The target was a relaxase/mobilization nuclease domain protein from Peptoniphilaceae, possibly a single domain of it. The site was a largely helical patch of aromatic, aliphatic and charged side chains.

Target sequence: MKSLSQDMENVNTINKYREIYKYHKKNPEDKQFAEEYYSELSVYKIAAKEILENYKKLPNTKEILSNLDKLQEKKNTLMQEYSSSKSTMDEFYKIRKNYGIYMDKEMER

Starting antibody Fv: VH: QVQLVQSGAEVKKPGASVKVSCETSGYPFKYFPTSWVRQAPGHGLEWMGWIRAVFDEINYAQKLQGRVTMTTDTSTSTAYMELRSLRSDDTAVYYCARLSFRIGSLDYWGQGTLVTVSS VL: DIQMTQSPSSVSASVGDRVTITCRASQGISNSLAWFQHKPGKAPKLLIYAASKLASGVPSRFSGSGSGTDFTLTISSLQPEDFATYYCQQFKSDTITFGQGTRLEIK

Predicted complex (target, then binder):
């Protein structure tokens, strides 16, 4: 399993370019857009693929990805408060639950 | 067909403000920056800034920092430029143009809006 | 920032002439350079981007060259519709700077 810091970096990439990816999937015929955002689409796909692979065994992985943005701001304050493996698992579950990647039905699966 | 259509000419007094609109069609407005460029009589082109809605990004020309505000309304695919504390040397034709980072330039332009600042 | 200096300030030429306009950047801008044609009463028109790439619908008599700091726009055989003011433009550092313009006039 990759570190939480690595996962949060991938979440930042996903959140930053989610609207770009969403537009591209809805409008695959718009080649000018795909050229304009080629690099952003590429890094989005890599980041999303890595998150899905890292969390594919946890329930509702897509929902976790949909909520990772909300938890990014809290990561540093919560790291000092982890006192048991249950708290760590609860944080991963919360990360999965509320992230905006539920639209990742359009992600490469 | 890409189009940028600007609001009509304005006559203003010194000290007033002006807000020029740029209504776009034919492309995904939210994802391409809109740049503003002006040309005063007898002068060359002067870049004023650009705004990109998808990332909430704005970049103003340093000379105009503090006097210019650029906004968008993505529901109407419209960009706005407001210039405050107008002076007579702000008399110019104001253009909006689509910026492409891939091209590194302004590939589609509005028709221009004449703003005249006189007492 | 980056200053863009065009030469000459104006050119007198006849239809059929070969015309060369230069642009110098105050620091290296790689190939992040575009050329515009501007006629009174009309919006500027993109001619060349990435120093040498012809924009869509632009006649092949227009060409661009250069990299780094020194750039050239060439019109190989001047036509009546080419009399205009020409501007270079840089976009290396998220800001745009235009050259001061070169006015191309009928001789």
């Amino acid at each position: 399993m990759k570190s939480l810091s690595q996962d949060m970096e991938n979440v930042n990439t996903i959140n930053k370019y989610r609207e770009i990816y969403k537009y591209h999937k809805k409008n695959p015929e718009d080649k000018q857009f795909a050229e304009e955002y080629y690099s952003e689409l590429s890094v989005y796909k890599i980041a999303a693929k890595e998150i899905l692979e890292n969390y594919k065994k946890l329930p509702n992985t897509k929902e976790i990805l949909s909520n990772l943005d909300k938890l990014q701001e809290k990561k540093n304050t919560l790291m000092q408060e982890y006192s048991s493996s249950k708290s760590t698992m609860d944080e991963f579950y919360k990360i999965r639950k509320n992230y905006g990647i539920y639209m990742d039905k359009e992600m490469e699966r | 067909q890409v189009q940028l259509v600007q609001s009509g000419a304005e006559v203003k007094k010194p000290g007033a403000s002006v807000k020029v609109s740029c209504e776009t069609s034919g492309y995904p407005f939210k994802y391409f920056p809109t740049s503003w460029v002006r040309q005063a009589p007898g002068h060359g082109l002067e870049w004023m800034g650009w705004i990109r809605a998808v990332f909430d990004e704005i970049n103003y020309a340093q000379k105009l920092q503090g006097r210019v505000t650029m906004t968008t309304d993505t529901s109407t695919s419209t960009a706005y430029m407001e210039l405050r504390s107008l002076r007579s040397d702000d008399t110019a034709v104001y253009y909006c143009a689509r910026l492409s980072f891939r091209i590194g330039s302004l590939d589609y332009w509005g028709q221009g809006t004449l703003v005249t600042v006189s007492s | 920032d980056i200053q863009m200096t065009q030469s000459p300030s104006s050119v007198s030429a006849s239809v059929g002439d070969r015309v060369t306009i230069t642009c110098r950047a105050s620091q290296g801008i790689s190939n992040s350079l575009a050329w515009f044609q501007h006629k009174p009463g009309k919006a500027p028109k993109l001619l060349i981007y990435a120093a040498s790439k012809l924009a869509s619908g632009v006649p092949s008599r227009f060409s661009g060259s250069g990299s780094g700091t020194d750039f050239t726009l060439t019109i190989s055989s001047l036509q009546p519709e080419d009399f205009a003011t020409y501007y270079c433009q840089q976009f290396k550092s998220d800001t745009i700077t235009f050259g001061q313009g070169t006015r191309l006039e009928i001789k």

All structures and binding outcomes here were computed, not measured. Numbering ran sequentially along each chain, and binder residues are marked heavy or light.

At the start, heavy Y31 and F55 packed around target I20 and Y37. Heavy P28 rested on target Y23, heavy K30 paired with target E19, and CDR-H3 met target E35 and E36.

## Step 1: CDR-H2 and H3

In the prediction, heavy R52Y, F55L and F101L rendered the binder far less sticky than the start. Heavy R52 had hydrogen-bonded to target Y37, heavy F55 had packed against target K16, Y17, I20 and Y37, and heavy F101 had made a backbone hydrogen bond with target E36. The variant could not be placed reliably and was dropped. Leucine may have covered too little of the patch, or tyrosine may have lacked arginine's reach.

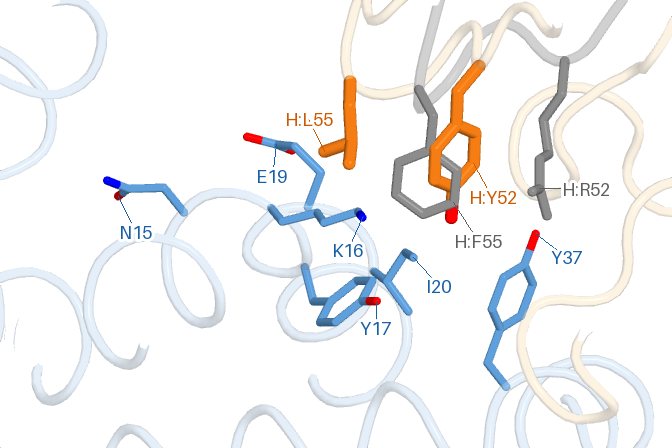
Heavy F55L and R52Y near target Y17, I20 and Y37, with old side chains gray, new ones orange and target residues blue. The close-ups each come from a single predicted structure, whose polar contacts are dashed; the text follows the consensus of the predictions, so the two can differ.

## Step 2: CDR-H1 and H3

Heavy K30R, F32D and F101K sharply lowered predicted affinity, so the start remained the running best. Heavy K30 had formed a salt bridge with target E19, while heavy F32 and F101 had both engaged target E36. No dependable pose emerged. Arginine could in principle have kept the bridge, but aspartate beside target E36 plausibly brought repulsion.

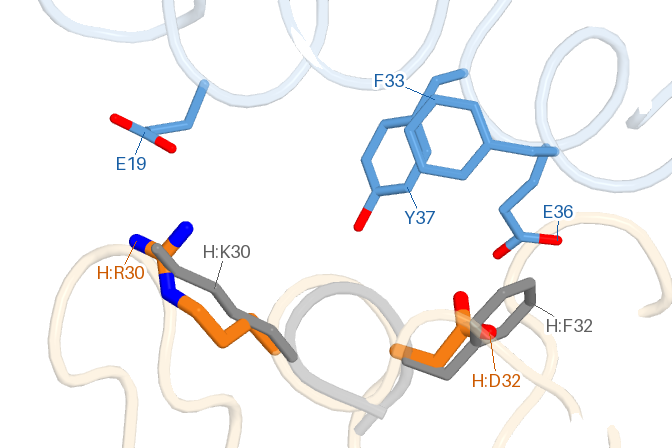
Heavy K30R and F32D, overlaid on the earlier pose near target E19 and E36.

## Step 3: CDR-H2 and H3

The computed binding call for heavy R52V and R102N was a large loss. These arginines had bonded to target Y37 and lain against target E35 and E36, respectively. Their replacements had no trustworthy placement and were discarded. Losing two long, positive side chains probably suited this acidic surface poorly.

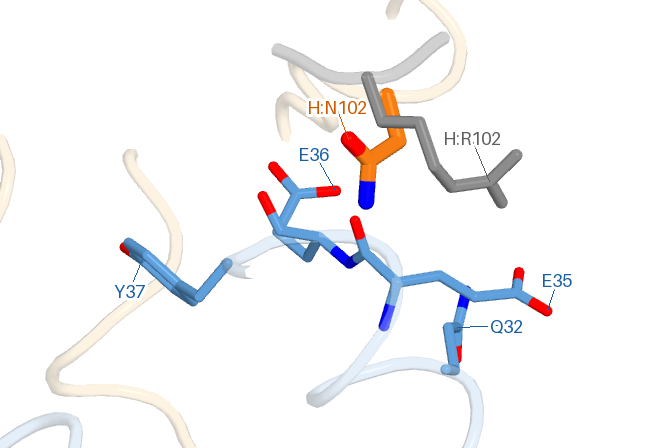
Heavy R102N, overlaid on the earlier pose near target E35 and E36.

## Step 4: CDR-H1

Heavy Y31K and F32I made for a far worse predicted binder and were not kept. Heavy Y31 had nestled among target E19, I20, Y23, F33 and Y37, with a backbone hydrogen bond to the last, and heavy F32 had leaned on target E36. The new pose was uncertain, but losing both flat rings likely spoiled that packing.

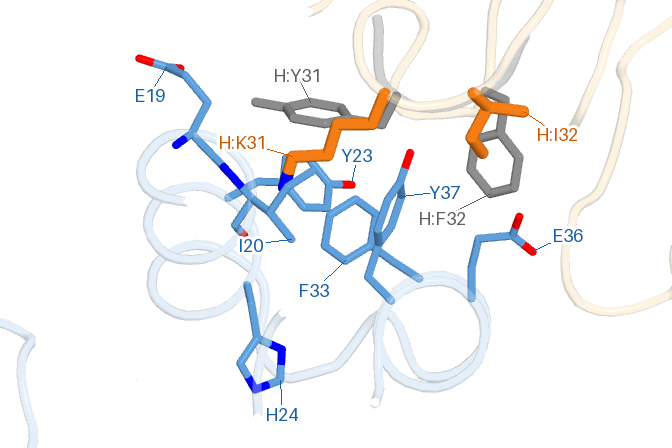
Heavy Y31K and F32I, overlaid on the earlier pose near target Y23, F33 and E36.

## Step 5: CDR-H1 and H2

Heavy Y31W and V54L greatly decreased modelled affinity, leaving the running best unchanged. Both original residues had touched target I20, and the variant found no convincing pose. Both mutations added hydrophobic bulk, so crowding was a possible cause.

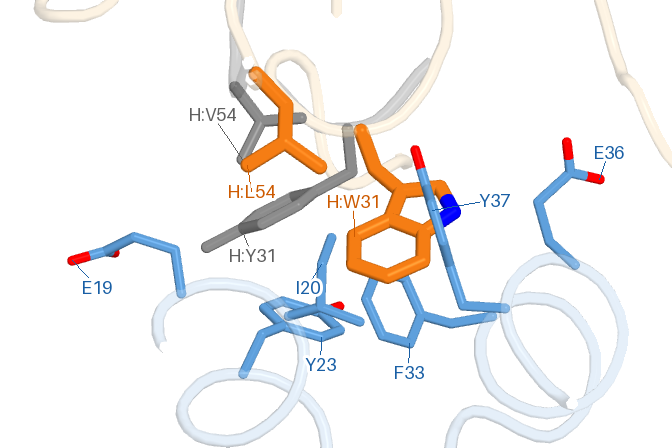
Heavy Y31W and V54L, overlaid on the earlier pose near target I20, Y23 and Y37.

## Step 6: CDR-H1, L1 and L3

In the model, heavy F32Y with light S30G and S93N rendered the binder stickier, and all three entered the running best. Heavy Y32 packed against target E36 as phenylalanine had, while neither light position made lasting contact before or after. In this design, heavy R98 also hydrogen-bonded to target Q32. A hydroxyl-bearing ring may have suited this polar edge, though the contacts did not establish which mutation helped.

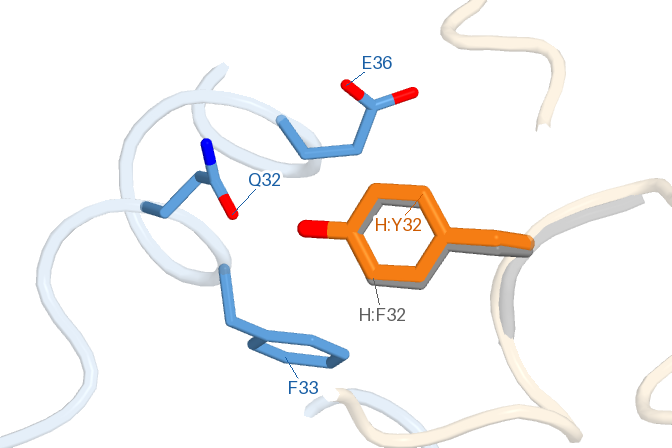
Heavy F32Y beside target Q32, F33 and E36.

## Step 7: CDR-H1 and H3

Heavy K30N, Y31V and R98H lowered predicted affinity far below that of the new running best and were dropped. They replaced the lysine paired with target E19, the ring amid target I20, Y23, F33 and Y37, and the arginine bonded to target Q32. With no reliable pose, lost charge and lost packing were both plausible explanations.

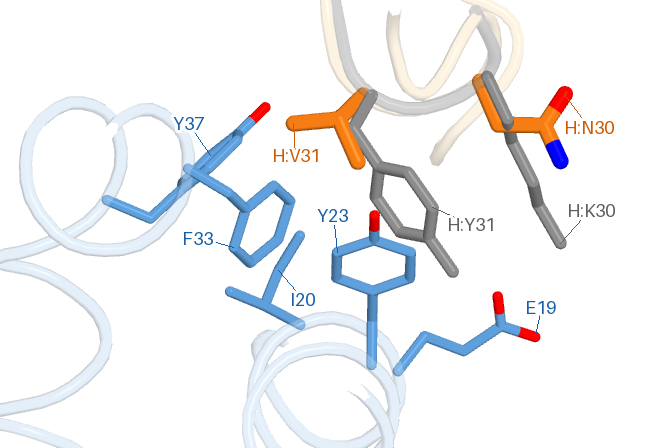
Heavy Y31V and K30N, overlaid on the earlier pose near target E19, I20 and Y23.

## Step 8: CDR-H1 and H3

The predicted call for heavy Y32H and F101A was a steep loss in binding, and neither was kept. Both positions had met target E36, the first by packing and the second through a backbone hydrogen bond. The new contacts were unresolved. Alanine can still make backbone bonds, so perhaps the phenyl ring had supported the loop's shape, or histidine packed less well than tyrosine.

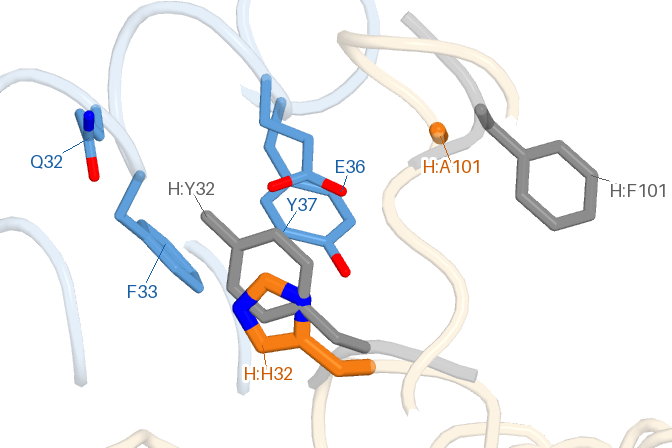
Heavy Y32H and F101A near target Q32, F33 and E36.

## Step 9: CDR-H1, H2 and H3

Heavy Y31T, F55N and R102T made for a much worse binder in the model and were set aside. Heavy Y31 and F55 had shared target I20 and Y37, and heavy R102 had lain along target E35 and E36. The variant's position was uncertain, but short polar side chains probably could not cover either surface.

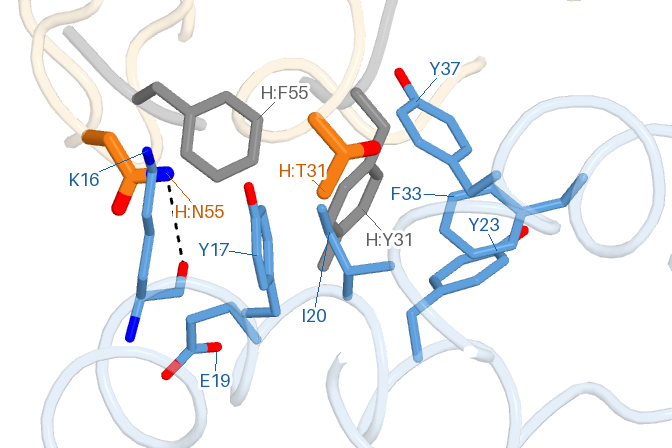
Heavy Y31T and F55N near target Y17, I20, Y23 and Y37.

## Step 10: CDR-H1 and H3

Heavy Y32H, S100T and R102N strongly decreased computed affinity, and the running best stood. All three positions had converged on target E36, with heavy S100 supplying a hydrogen bond. No credible pose remained. Threonine retained a hydroxyl, but its extra methyl or the shorter neighbours may have disturbed the fit around that glutamate.

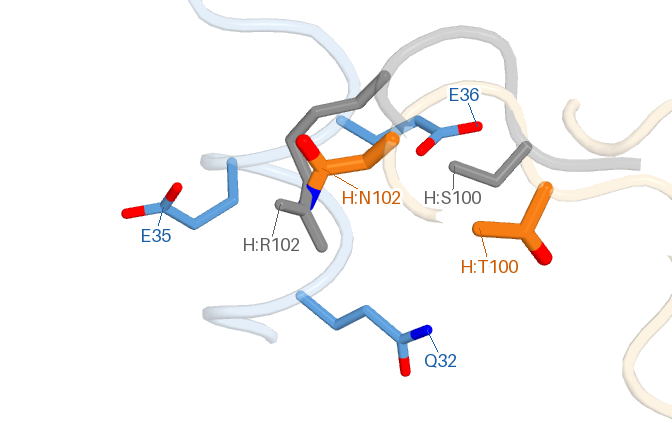
Heavy R102N and S100T near target Q32, E35 and E36.

## Step 11: CDR-H1 and H3

As modelled, heavy Y31N, Y32R and S100E rendered the binder much less sticky, and they were discarded. The tyrosines had packed against the hydrophobic patch and target E36, and the serine had bonded to that same glutamate. The variant could not be placed with confidence. Besides the loss of both rings, repulsion between heavy E100 and target E36 may have contributed.

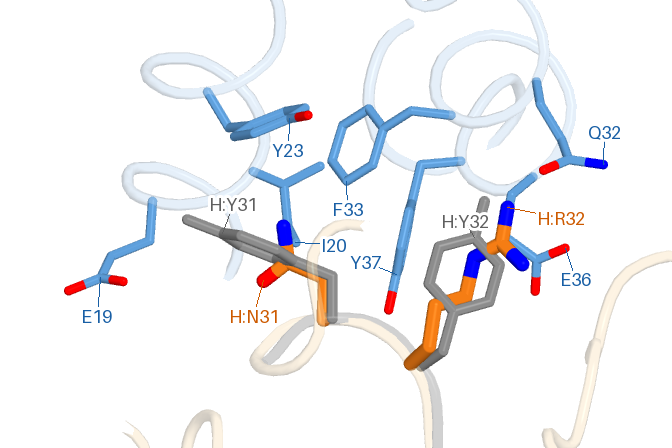
Heavy Y31N and Y32R, overlaid on the earlier pose near target Y23, F33 and E36.

## Step 12: CDR-H1 and H2

Heavy Y31H and R52I lowered expected affinity by a wide margin and were not carried forward. Both original residues had engaged target Y37, and the new arrangement was unclear. Histidine's smaller, more polar ring may have matched the hydrophobic patch poorly, and isoleucine's side chain could not supply arginine's hydrogen bond.

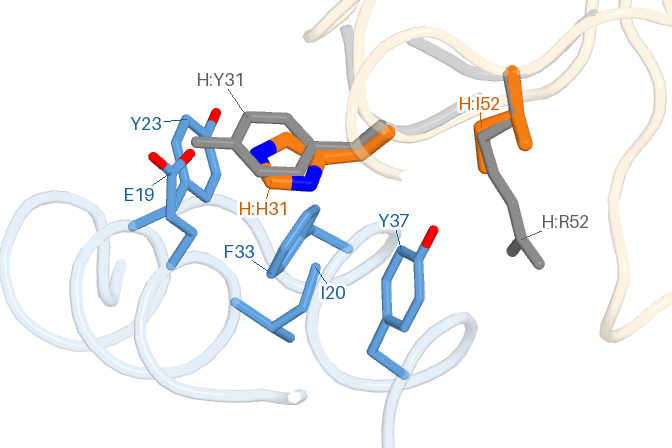
Heavy Y31H and R52I, overlaid on the earlier pose near target I20, F33 and Y37.

## Step 13: CDR-H1 and H3

The modelled binding call for heavy Y31E and R102Y was a large loss, so the running best held. One mutation put an acid where a ring had packed near target E19, and the other removed a positive charge beside target E35 and E36. No firm pose resulted, but both plausibly worsened the charge match.

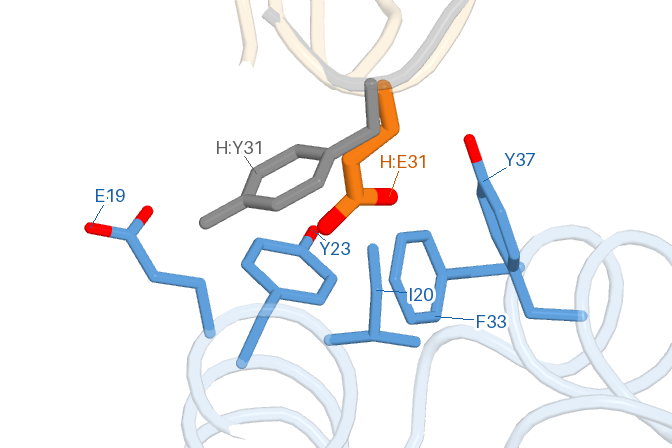
Heavy Y31E, overlaid on the earlier pose near target E19, I20 and Y23.

## Step 14: CDR-H1

Heavy Y31F and P33A made for a better predicted binder, which became the running best. Heavy F31 kept the packing against target I20, Y23, F33 and Y37 and the backbone hydrogen bond, and regained a contact with target E19 absent since step 6. Heavy position 33 had no lasting contact either way.

Elsewhere, heavy R52 lost its bond to target Y37 and heavy V54 left target I20, while heavy R102 gained a salt bridge with target E35. Phenylalanine may have fitted the hydrophobic patch better, or removing proline may have relaxed the loop. The two effects were not separated.

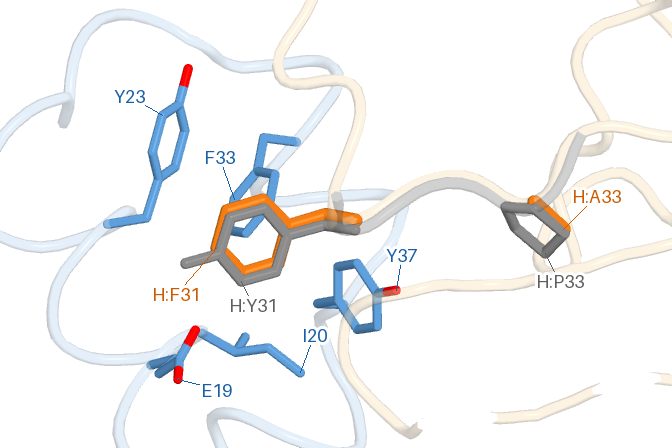
Heavy Y31F and P33A near target I20, Y23, F33 and Y37, with the old binder overlaid on the new pose.

## Step 15: CDR-H2 and L3

Heavy D56F and light D94E did not appreciably alter predicted affinity, and neither was adopted. Neither aspartate had touched the target consistently. The pose shifted and heavy F56 came to rest against target R96, while light E94 still lacked a regular partner. Rings can stack on arginine, but this added contact came with no net benefit.

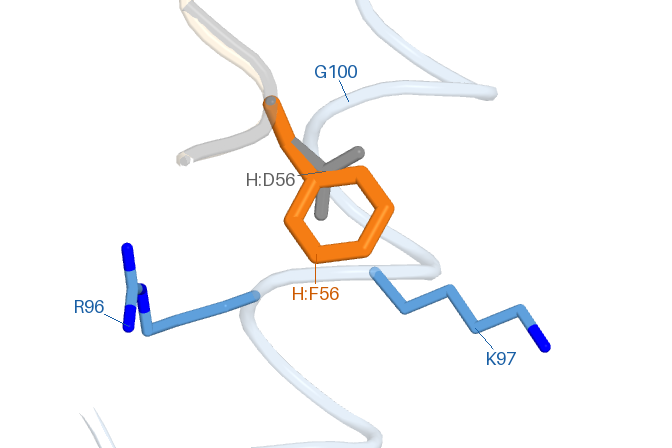
Heavy D56F near target R96, K97 and G100, with the old binder overlaid on the new pose.

## Step 16: CDR-H1 and H2

In the prediction, heavy Y32F, R52G and D56V rendered the binder far less sticky, and they were dropped. Heavy Y32 had packed against target E36, heavy R52 had only grazed target Y37, and heavy D56 had no consistent partner. The variant had no reliable pose, and those modest contacts did not explain so large a loss. Since the start had tolerated heavy F32, a change in CDR-H2 shape, perhaps from the flexible glycine, was one possibility.

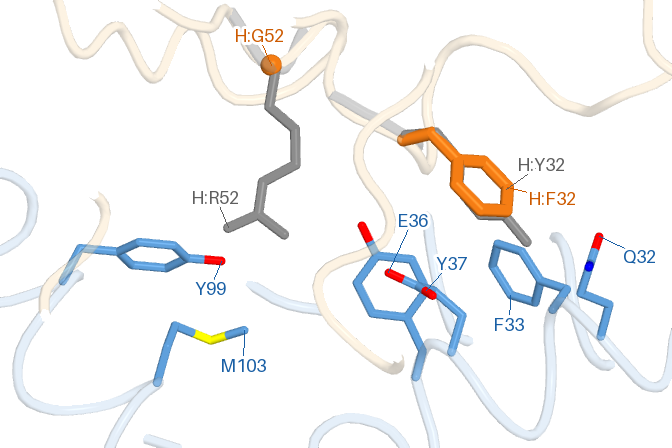
Heavy Y32F and R52G, overlaid on the earlier pose near target F33, E36 and Y37.

## The overall best

The step 14 design was the best, with far better predicted binding than the start and an interface modelled with moderate confidence. It carried heavy Y31F, F32Y and P33A with light S30G and S93N.

Final sequence: VH: QVQLVQSGAEVKKPGASVKVSCETSGYPFKFYATSWVRQAPGHGLEWMGWIRAVFDEINYAQKLQGRVTMTTDTSTSTAYMELRSLRSDDTAVYYCARLSFRIGSLDYWGQGTLVTVSS VL: DIQMTQSPSSVSASVGDRVTITCRASQGIGNSLAWFQHKPGKAPKLLIYAASKLASGVPSRFSGSGSGTDFTLTISSLQPEDFATYYCQQFKNDTITFGQGTRLEIK

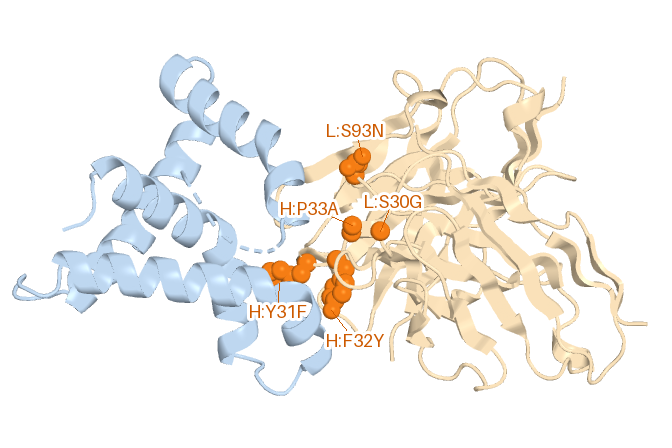
The whole final complex, with the target pale blue, the binder pale orange and side chains that differ from the start as orange spheres.

The predictions favored six-membered aromatic rings on the hydrophobic patch: heavy F31, or tyrosine, against target I20, Y23, F33 and Y37, and heavy F55 against target K16, Y17, I20 and Y37. Heavy P28 added packing at target Y23.

Around that patch, they favored positive charges and hydrogen-bond donors, with heavy K30 at target E19, heavy R98 at target Q32 and heavy R102 at target E35. Target E36 was held by the ring of heavy Y32, a hydrogen bond from the small heavy S100 and a backbone bond with heavy F101.

Because mutations always came in groups, these individual preferences remained inferences. The predictions disfavored combinations that put small, polar, charged or oversized residues at heavy 31, shrank heavy F55, or brought acids near the target's glutamates. Every variant that replaced heavy R52, F101 or R102 also fared far worse, so the predictions favored keeping all three, even though heavy R52 ended with little direct contact.